The nanobody covers a surface of an archaeal N-alpha-acetyltransferase 40 made up of helices, strands and their connecting loops, where aromatic and aliphatic side chains lie among charged ones. All structures and binding outcomes described here come from computation, not experiment.

Target sequence: MKLHEALPKDFDFILKLTRQNMEKIVTKEWNADWEKDVEHNFVNMWKSQGEKKIIEVDNRSIGYVWFEQHPEKKEIFINSIQIVEQFQRNGLGTGVINWLLKEAMNRNLDFVRCVVQKNNLHAKKFFEKNKFEFIEETESGILVERKDMDINY

Starting nanobody, numbered sequentially along the chain: EVQLVESGGGLVQPGGSLRLSCAASGRAFSTYNMGWFRQAPGKGRELVASISKDGDITYYPDSVEGRFTISRDNAKRMVYLQMNSLRAEDTAVYYCAASRTFFSPYYYDYWGQGTQVTVSS

Here is the predicted structure of the unmutated complex.
């Protein structure tokens, strides 16, 4: 598994994958229009914020991770992590979490955090398996956090 | 974990201008995307402006684009909404809101109490 910087040419893949994995979850929970409400916001924020990596296996793009560092909160914050369905359950998601934990340690940060949609059972199970704690439920989702930087396999 | 207080609302004539302010308290203001929403009587809340954490990306719906400008000052923990060329249909309670995620476009996590803007001759 390799991670490399996302380039403008990767954007169509990223958008399609995000829609495939998230559309039903987000539009059902908030009665929102994907293209007008969610995609528009995603496109705008993607252009200006954070670090974006393509997840590559065997020279194929199979996912991405989009994250930010926030020194004032001592955190890496995951905006989105998405993996193609056929490659889910292969330990690739755990591999990305381990990579982020290493990045957090290298940057002298104490936490990796994310907001998970309330009805996203797969994501809840994924973060629980990766030793994230459920910290706070808000209108936008559930804040999850990992403080322990020990890599799990 | 952030508290928001709006100010600067009032009565203004059509074509006039107002500047709304939103003061944030709490830690790490710079980790929040910020938005201004409005709610007229009998209507739902609508987003009228948003600004990214670092201030580089803004969004406006067609109804206010070119008339409204959002800005932020992270050092002072302030968000502003400059409203120009105001119209009667801009009459509403205006709310400042904060979120950490983009997947909830209309459901921000922290909200102010609102400030009334009335555009009337």
């Amino acid at each position: 598994m390799k991670l490399h910087e996302a380039l403008p040419k990767d954007f169509d893949f990223i958008l399609k994958l995000t829609r495939q994995n998230m559309e039903k979850i987000v539009t059902k929970e908030w009665n929102a229009d994907w293209e007008k409400d969610v995609e528009h916001n995603f496109v705008n924020m993607w252009k200006s914020q954070g670090e974006k990596k393509i997840i590559e296996v065997d020279n194929r793009s199979i996912g991405y991770v989009w994250f930010e560092q926030h020194p004032e909160k001592k955190e890496i914050f995951i905006n989105s992590i998405q993996i193609v369905e056929q490659f889910q359950r292969n330990g690739l998601g755990t591999g990305v979490i381990n990579w982020l934990l290493k990045e957090a340690m290298n940057r002298n940060l104490d936490f990796v955090r994310c907001v998970v949609q309330k009805n996203n059972l797969h994501a809840k199970k994924f973060f629980e398996k990766n030793k994230f704690e459920f910290i706070e439920e808000t209108e936008s989702g559930i804040l999850v956090e990992r403080k322990d930087m020990d890599i799990n396999y | 974990e952030v508290q928001l207080v709006e100010s600067g609302g009032g009565l203004v004539q059509p074509g006039g201008s107002l500047r709304l302010s939103c003061a944030a308290s709490g830690r790490a203001f710079s980790t929040y995307n910020m938005g201004w929403f409005r709610q007229a009587p009998g209507k739902g809340r609508e987003l009228v402006a948003s600004i990214s954490k670092d201030g580089d990306i803004t969004y406006y719906p067609d109804s206010v684009e070119g008339r409204f400008t959002i800005s932020r000052d992270n050092a002072k923990r302030m968000v502003y909404l400059q409203m120009n060329s105001l119209r009667a249909e801009d009459t509403a309670v205006y709310y400042c809101a904060a979120s950490r995620t983009f997947f909830s476009p209309y459901y921000y996590d922290y909200w102010g109490q609102g400030t009334q803007v009335t555009v009337s001759s």

## Mutant 1: S52L

The predicted affinity conferred by S52L roughly equals that of the starting design, which is retained. Leucine at this CDR2 position rests against target M45, as serine does. It finds no new partner, and binder N33 loses touch with M45.

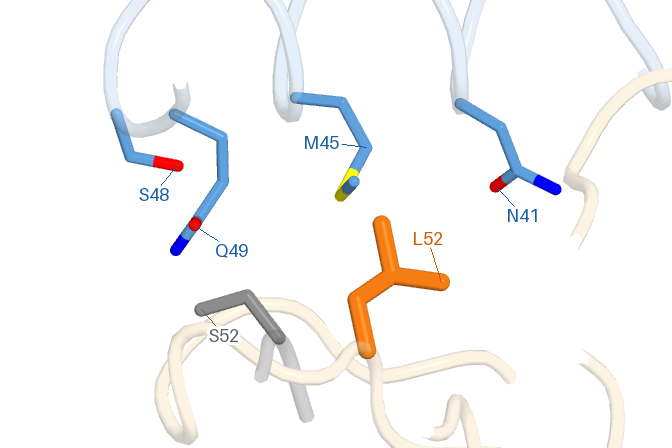
S52L near target M45, S48 and Q49, with the old side chain gray, the new one orange and target residues blue. Here and below, any dashes link polar atoms that lie close in one sampled model; the description keeps to bonds found in a majority of the models.

## Mutant 2: I57T and Y110Q

The I57T/Y110Q mutant is predicted to bind worse and is dropped. Beforehand, I57 in CDR2 lies against target N44 and S48, and Y110 in CDR3 grazes target E136. The mutant cannot be placed reliably on the target, and the two effects cannot be separated.

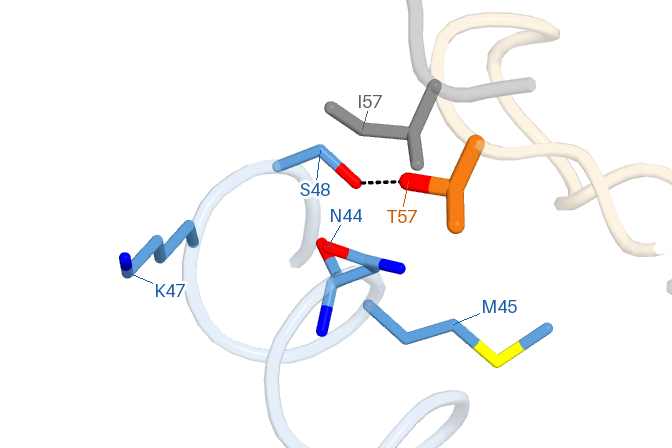
I57T near target N44, M45 and S48.

## Mutant 3: Y107A

Where Y107A is made, predicted affinity climbs, and this becomes the best design so far. Alanine keeps the tyrosine's contact with target W30 and adds target E139 and S140, although some contacts elsewhere lapse. The smaller side chain may let CDR3 settle closer to that target loop.

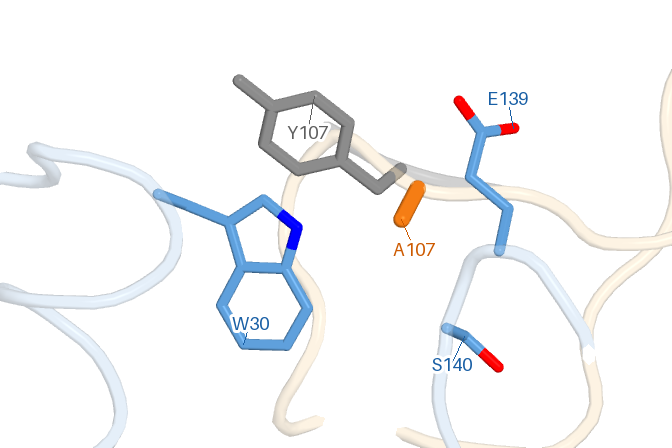
Y107A with target W30, E139 and S140.

## Mutant 4: A28H

The predicted affinity conferred by A28H trails that of the best design so far. Histidine preserves this CDR1 position's contacts with target E72 and K73 and adds a hydrogen bond to the E72 backbone. Elsewhere, binder Y110 loses a hydrogen bond to target E136, which may offset the gain.

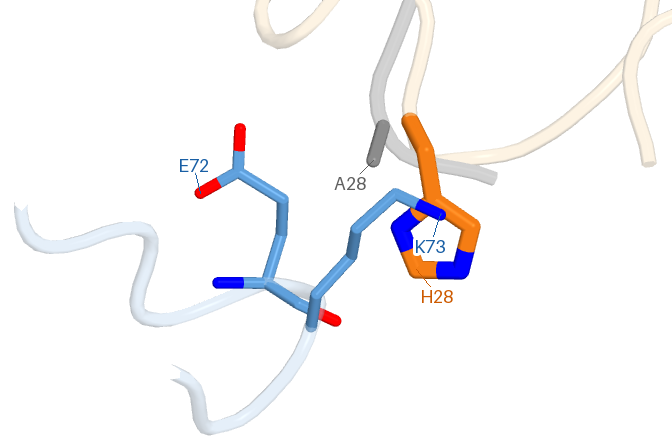
A28H with target E72 and K73.

## Mutant 5: R100L and P105R

The R100L/P105R mutant is predicted to bind better, and both CDR3 replacements are carried forward. Leucine gives up arginine's salt bridge with target E75 and its contact with F77, but removes a positive charge beside target K73 and meets the hydrophobic V115. At binder position 105, contacts with target W30, D37 and V38 give way to a hydrogen bond with H40. Either replacement, or both, could account for the gain.

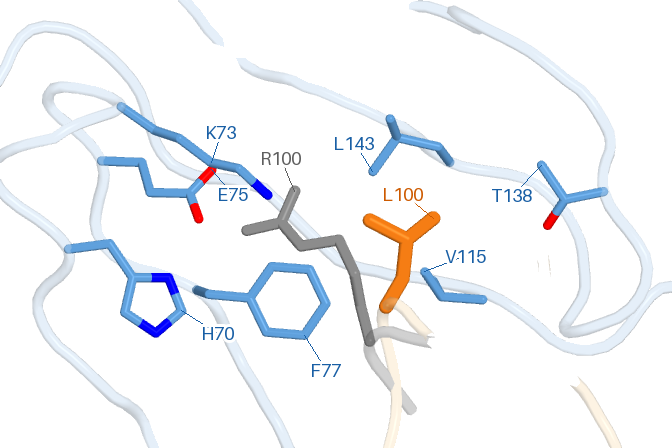
R100L among target K73, E75, F77 and V115.

## Mutant 6: L100V

Where L100V is made, predicted affinity slips, so leucine stays. Leucine sits against target V115, whereas valine only brushes K73, F77 and V115. The shorter side chain probably lacks the reach to fill this site.

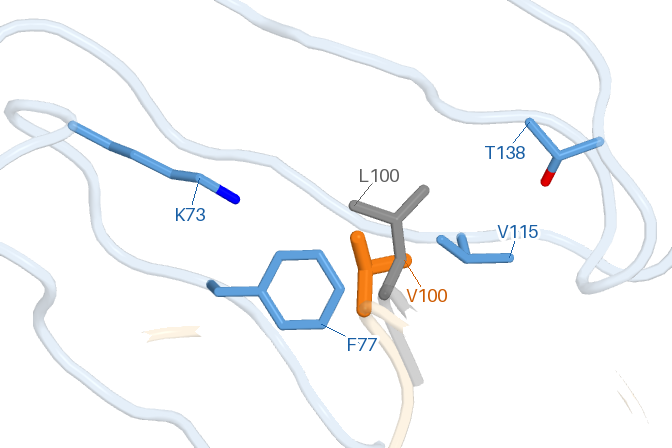
L100V with target K73, F77 and V115.

## Mutant 7: Y32E

The predicted affinity conferred by Y32E falls far below that of the best design so far. The CDR1 tyrosine lies against target K73 and hydrogen-bonds to it, while the mutant has no dependable modelled pose. Glutamate might seem a natural partner for lysine, but it lacks the ring and may be repelled by nearby target E72 and E75.

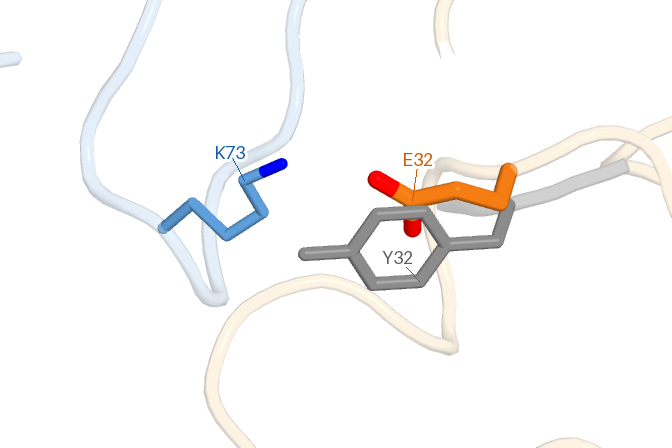
Y32E beside target K73.

## Mutant 8: A107Y

The A107Y mutant is predicted to bind far worse and is discarded. The binder shifts, position 107 moves from target W30 to M45, and CDR1 loses contacts with target E72 and K73. The starting design accommodates this tyrosine, so its bulk may be harder to fit alongside binder L100 and R105.

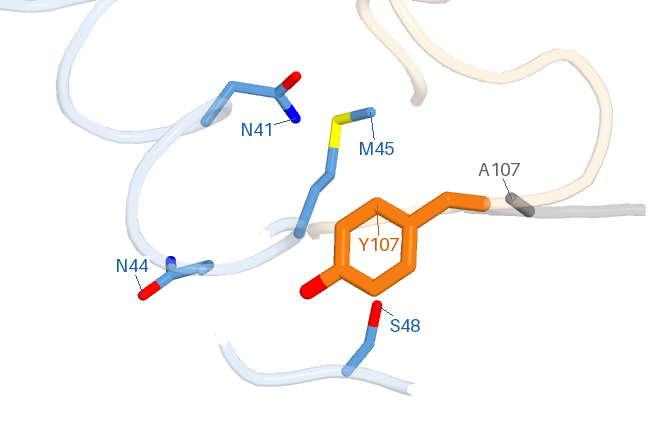
A107Y near target N41, N44, M45 and S48, with the old binder laid onto the new pose.

## Mutant 9: S52E and R105M

Where S52E and R105M are made, predicted affinity declines, and neither is kept. Glutamate retains the contact with target M45 but puts a charge against a nonpolar side chain. Methionine touches target D37 and loses arginine's hydrogen bond to H40. Both are plausible costs, and their shares are unresolved.

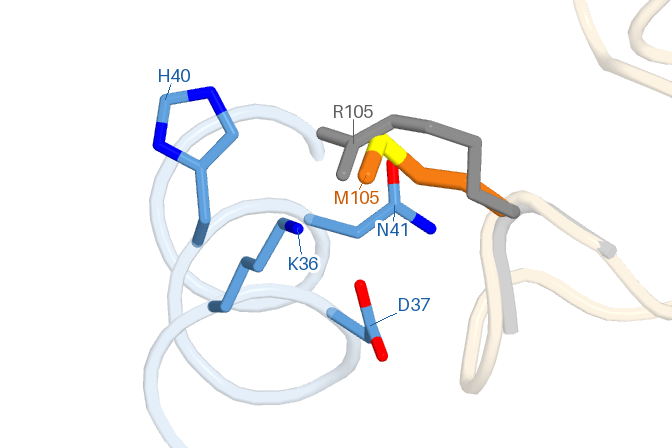
R105M with target K36, D37, H40 and N41.

## Mutant 10: T101L

The predicted affinity conferred by T101L is below that of the best design so far. Leucine keeps this CDR3 position's contacts with target V115 and S140 and adds W30. However, threonine's hydrogen bond to S140 disappears, as does the backbone hydrogen bond from binder F102 to target N41. The added hydrophobic surface apparently does not compensate.

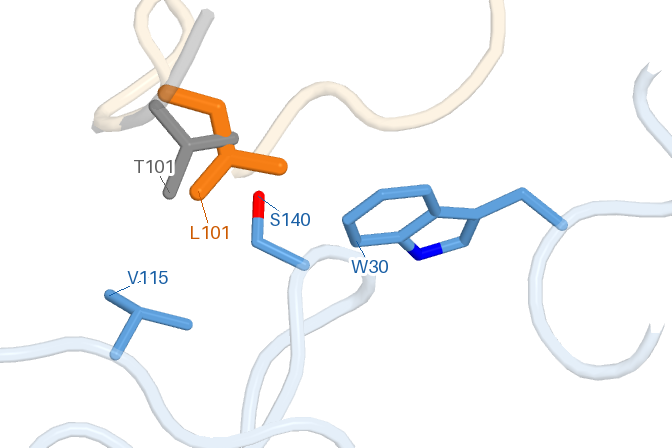
T101L with target W30, V115 and S140.

## Mutant 11: T31S and I57R

The T31S/I57R mutant is rejected, with far weaker predicted binding. Binder T31 nestles against target H70, E72 and K73 and hydrogen-bonds to K73, while binder I57 touches target N44 and M45. Serine removes a methyl group and arginine introduces a long, charged side chain, but without a trustworthy pose neither can be singled out.

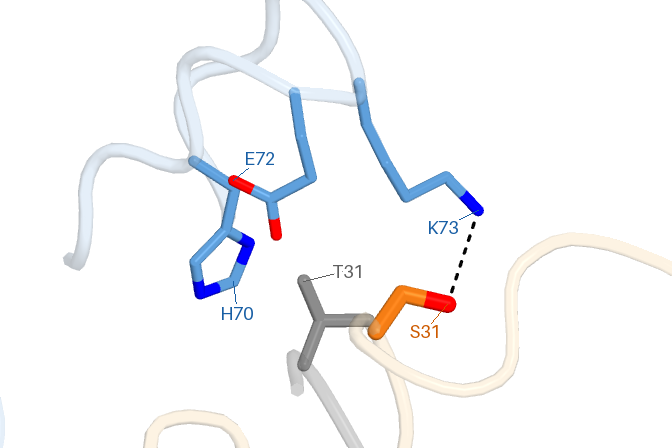
T31S near target H70, E72 and K73.

## Mutant 12: S52H

Where S52H is made, predicted affinity drops sharply, and serine stays. Histidine adds target N44 to the existing M45 contact, while binder T31 loses close contact with target K73. The contacts do not explain so large a loss. Since leucine is tolerated in an earlier background, the ring's shape or polarity may matter more than size.

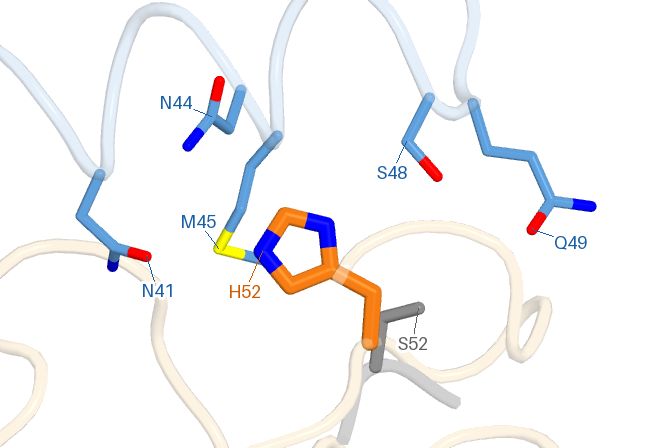
S52H among target N41, N44, M45 and Q49.

## Mutant 13: S104M

The predicted affinity conferred by S104M exceeds that of the best design so far, and the replacement is kept. Serine touches only target W30, whereas methionine also reaches target A32 and D37, and neighbouring binder F103 gains target V26. A flexible, nonpolar side chain probably covers this patch more fully.

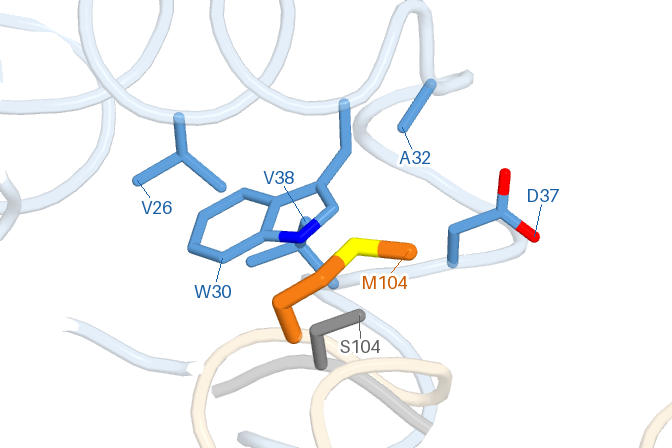
S104M with target V26, W30, A32 and D37.

## Mutant 14: R105P

The R105P mutant is predicted to bind worse and is set aside. Arginine here hydrogen-bonds to target H40 and the K36 backbone, and its own backbone bonds to that of D37. Proline, lacking both a polar side chain and a backbone NH, merely touches D37. This reversal supports a contribution from arginine itself, at least in this background.

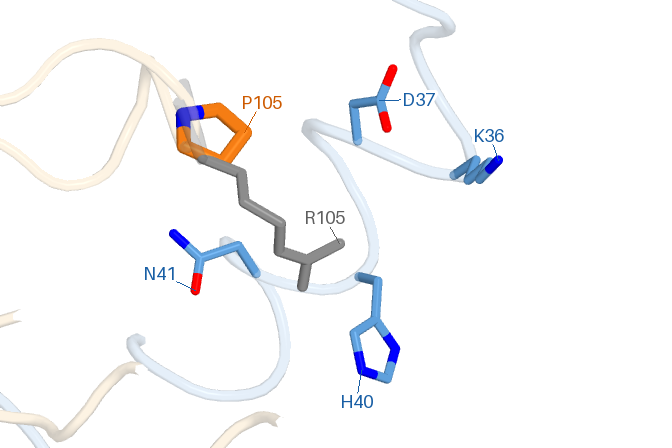
R105P with target K36, D37 and H40.

## Mutant 15: D109S

Where D109S is made, predicted affinity falls steeply, so this CDR3 aspartate is retained. Serine still hydrogen-bonds to target T138 and S140 but loses the bond to the S140 backbone, and binder K53 loses its bond to target H70. The carboxylate may anchor the loop more firmly than a hydroxyl can.

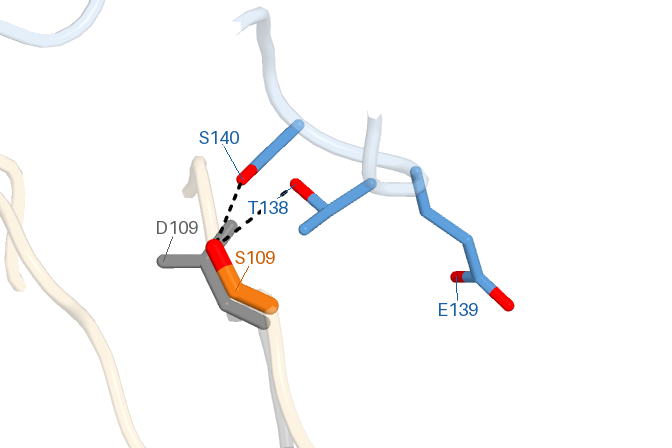
D109S with target T138, E139 and S140.

## Mutant 16: Y110V

The predicted affinity conferred by Y110V lags far behind that of the best design so far, which stands. Tyrosine hydrogen-bonds to target E136, whereas valine makes no lasting contact. Binder Y32, S52 and K53 also lose interactions, suggesting that the tyrosine helps position the wider interface.

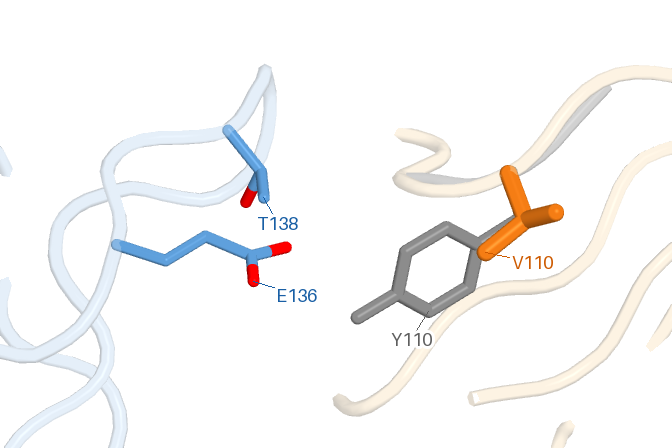
Y110V near target E136 and T138.

## Final design and target preferences

The best design overall is mutant 13, carrying R100L, S104M, P105R and Y107A. Its modelled interface is confident, and its predicted binding is far better than that of the starting design.

Final sequence: EVQLVESGGGLVQPGGSLRLSCAASGRAFSTYNMGWFRQAPGKGRELVASISKDGDITYYPDSVEGRFTISRDNAKRMVYLQMNSLRAEDTAVYYCAASLTFFMRYAYDYWGQGTQVTVSS

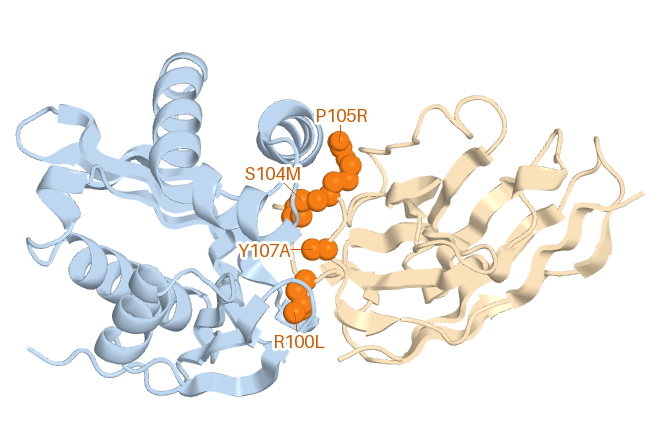
The final complex, with the target pale blue, the binder pale orange and side chains that differ from the start as orange spheres.

The predictions favor a CDR3 with a hydrophobic centre: leucine at 100 against target V115, methionine at 104 over target W30, and a small alanine at 107. Binder F102 and F103, never varied, cover target M45 and W66, and M22, V26, W34 and F42, respectively.

Around this centre, the predictions favor hydrogen-bonding side chains: threonine at 101 near target S140, arginine at 105 for K36, D37 and H40, aspartate at 109 for T138 and S140, and tyrosine at 110 for E136. Outside CDR3, they favor tyrosine at 32 against target K73, alanine at 28 and serine at 52, where leucine is also tolerated. Binder T31 and I57 are reasonable to keep, although neither is tested alone.

The predictions disfavor bulk at binder position 107, histidine at 28 or 52, glutamate at 32, a shorter side chain at 100, and loss of the hydrogen bonds made from 101, 105, 109 and 110.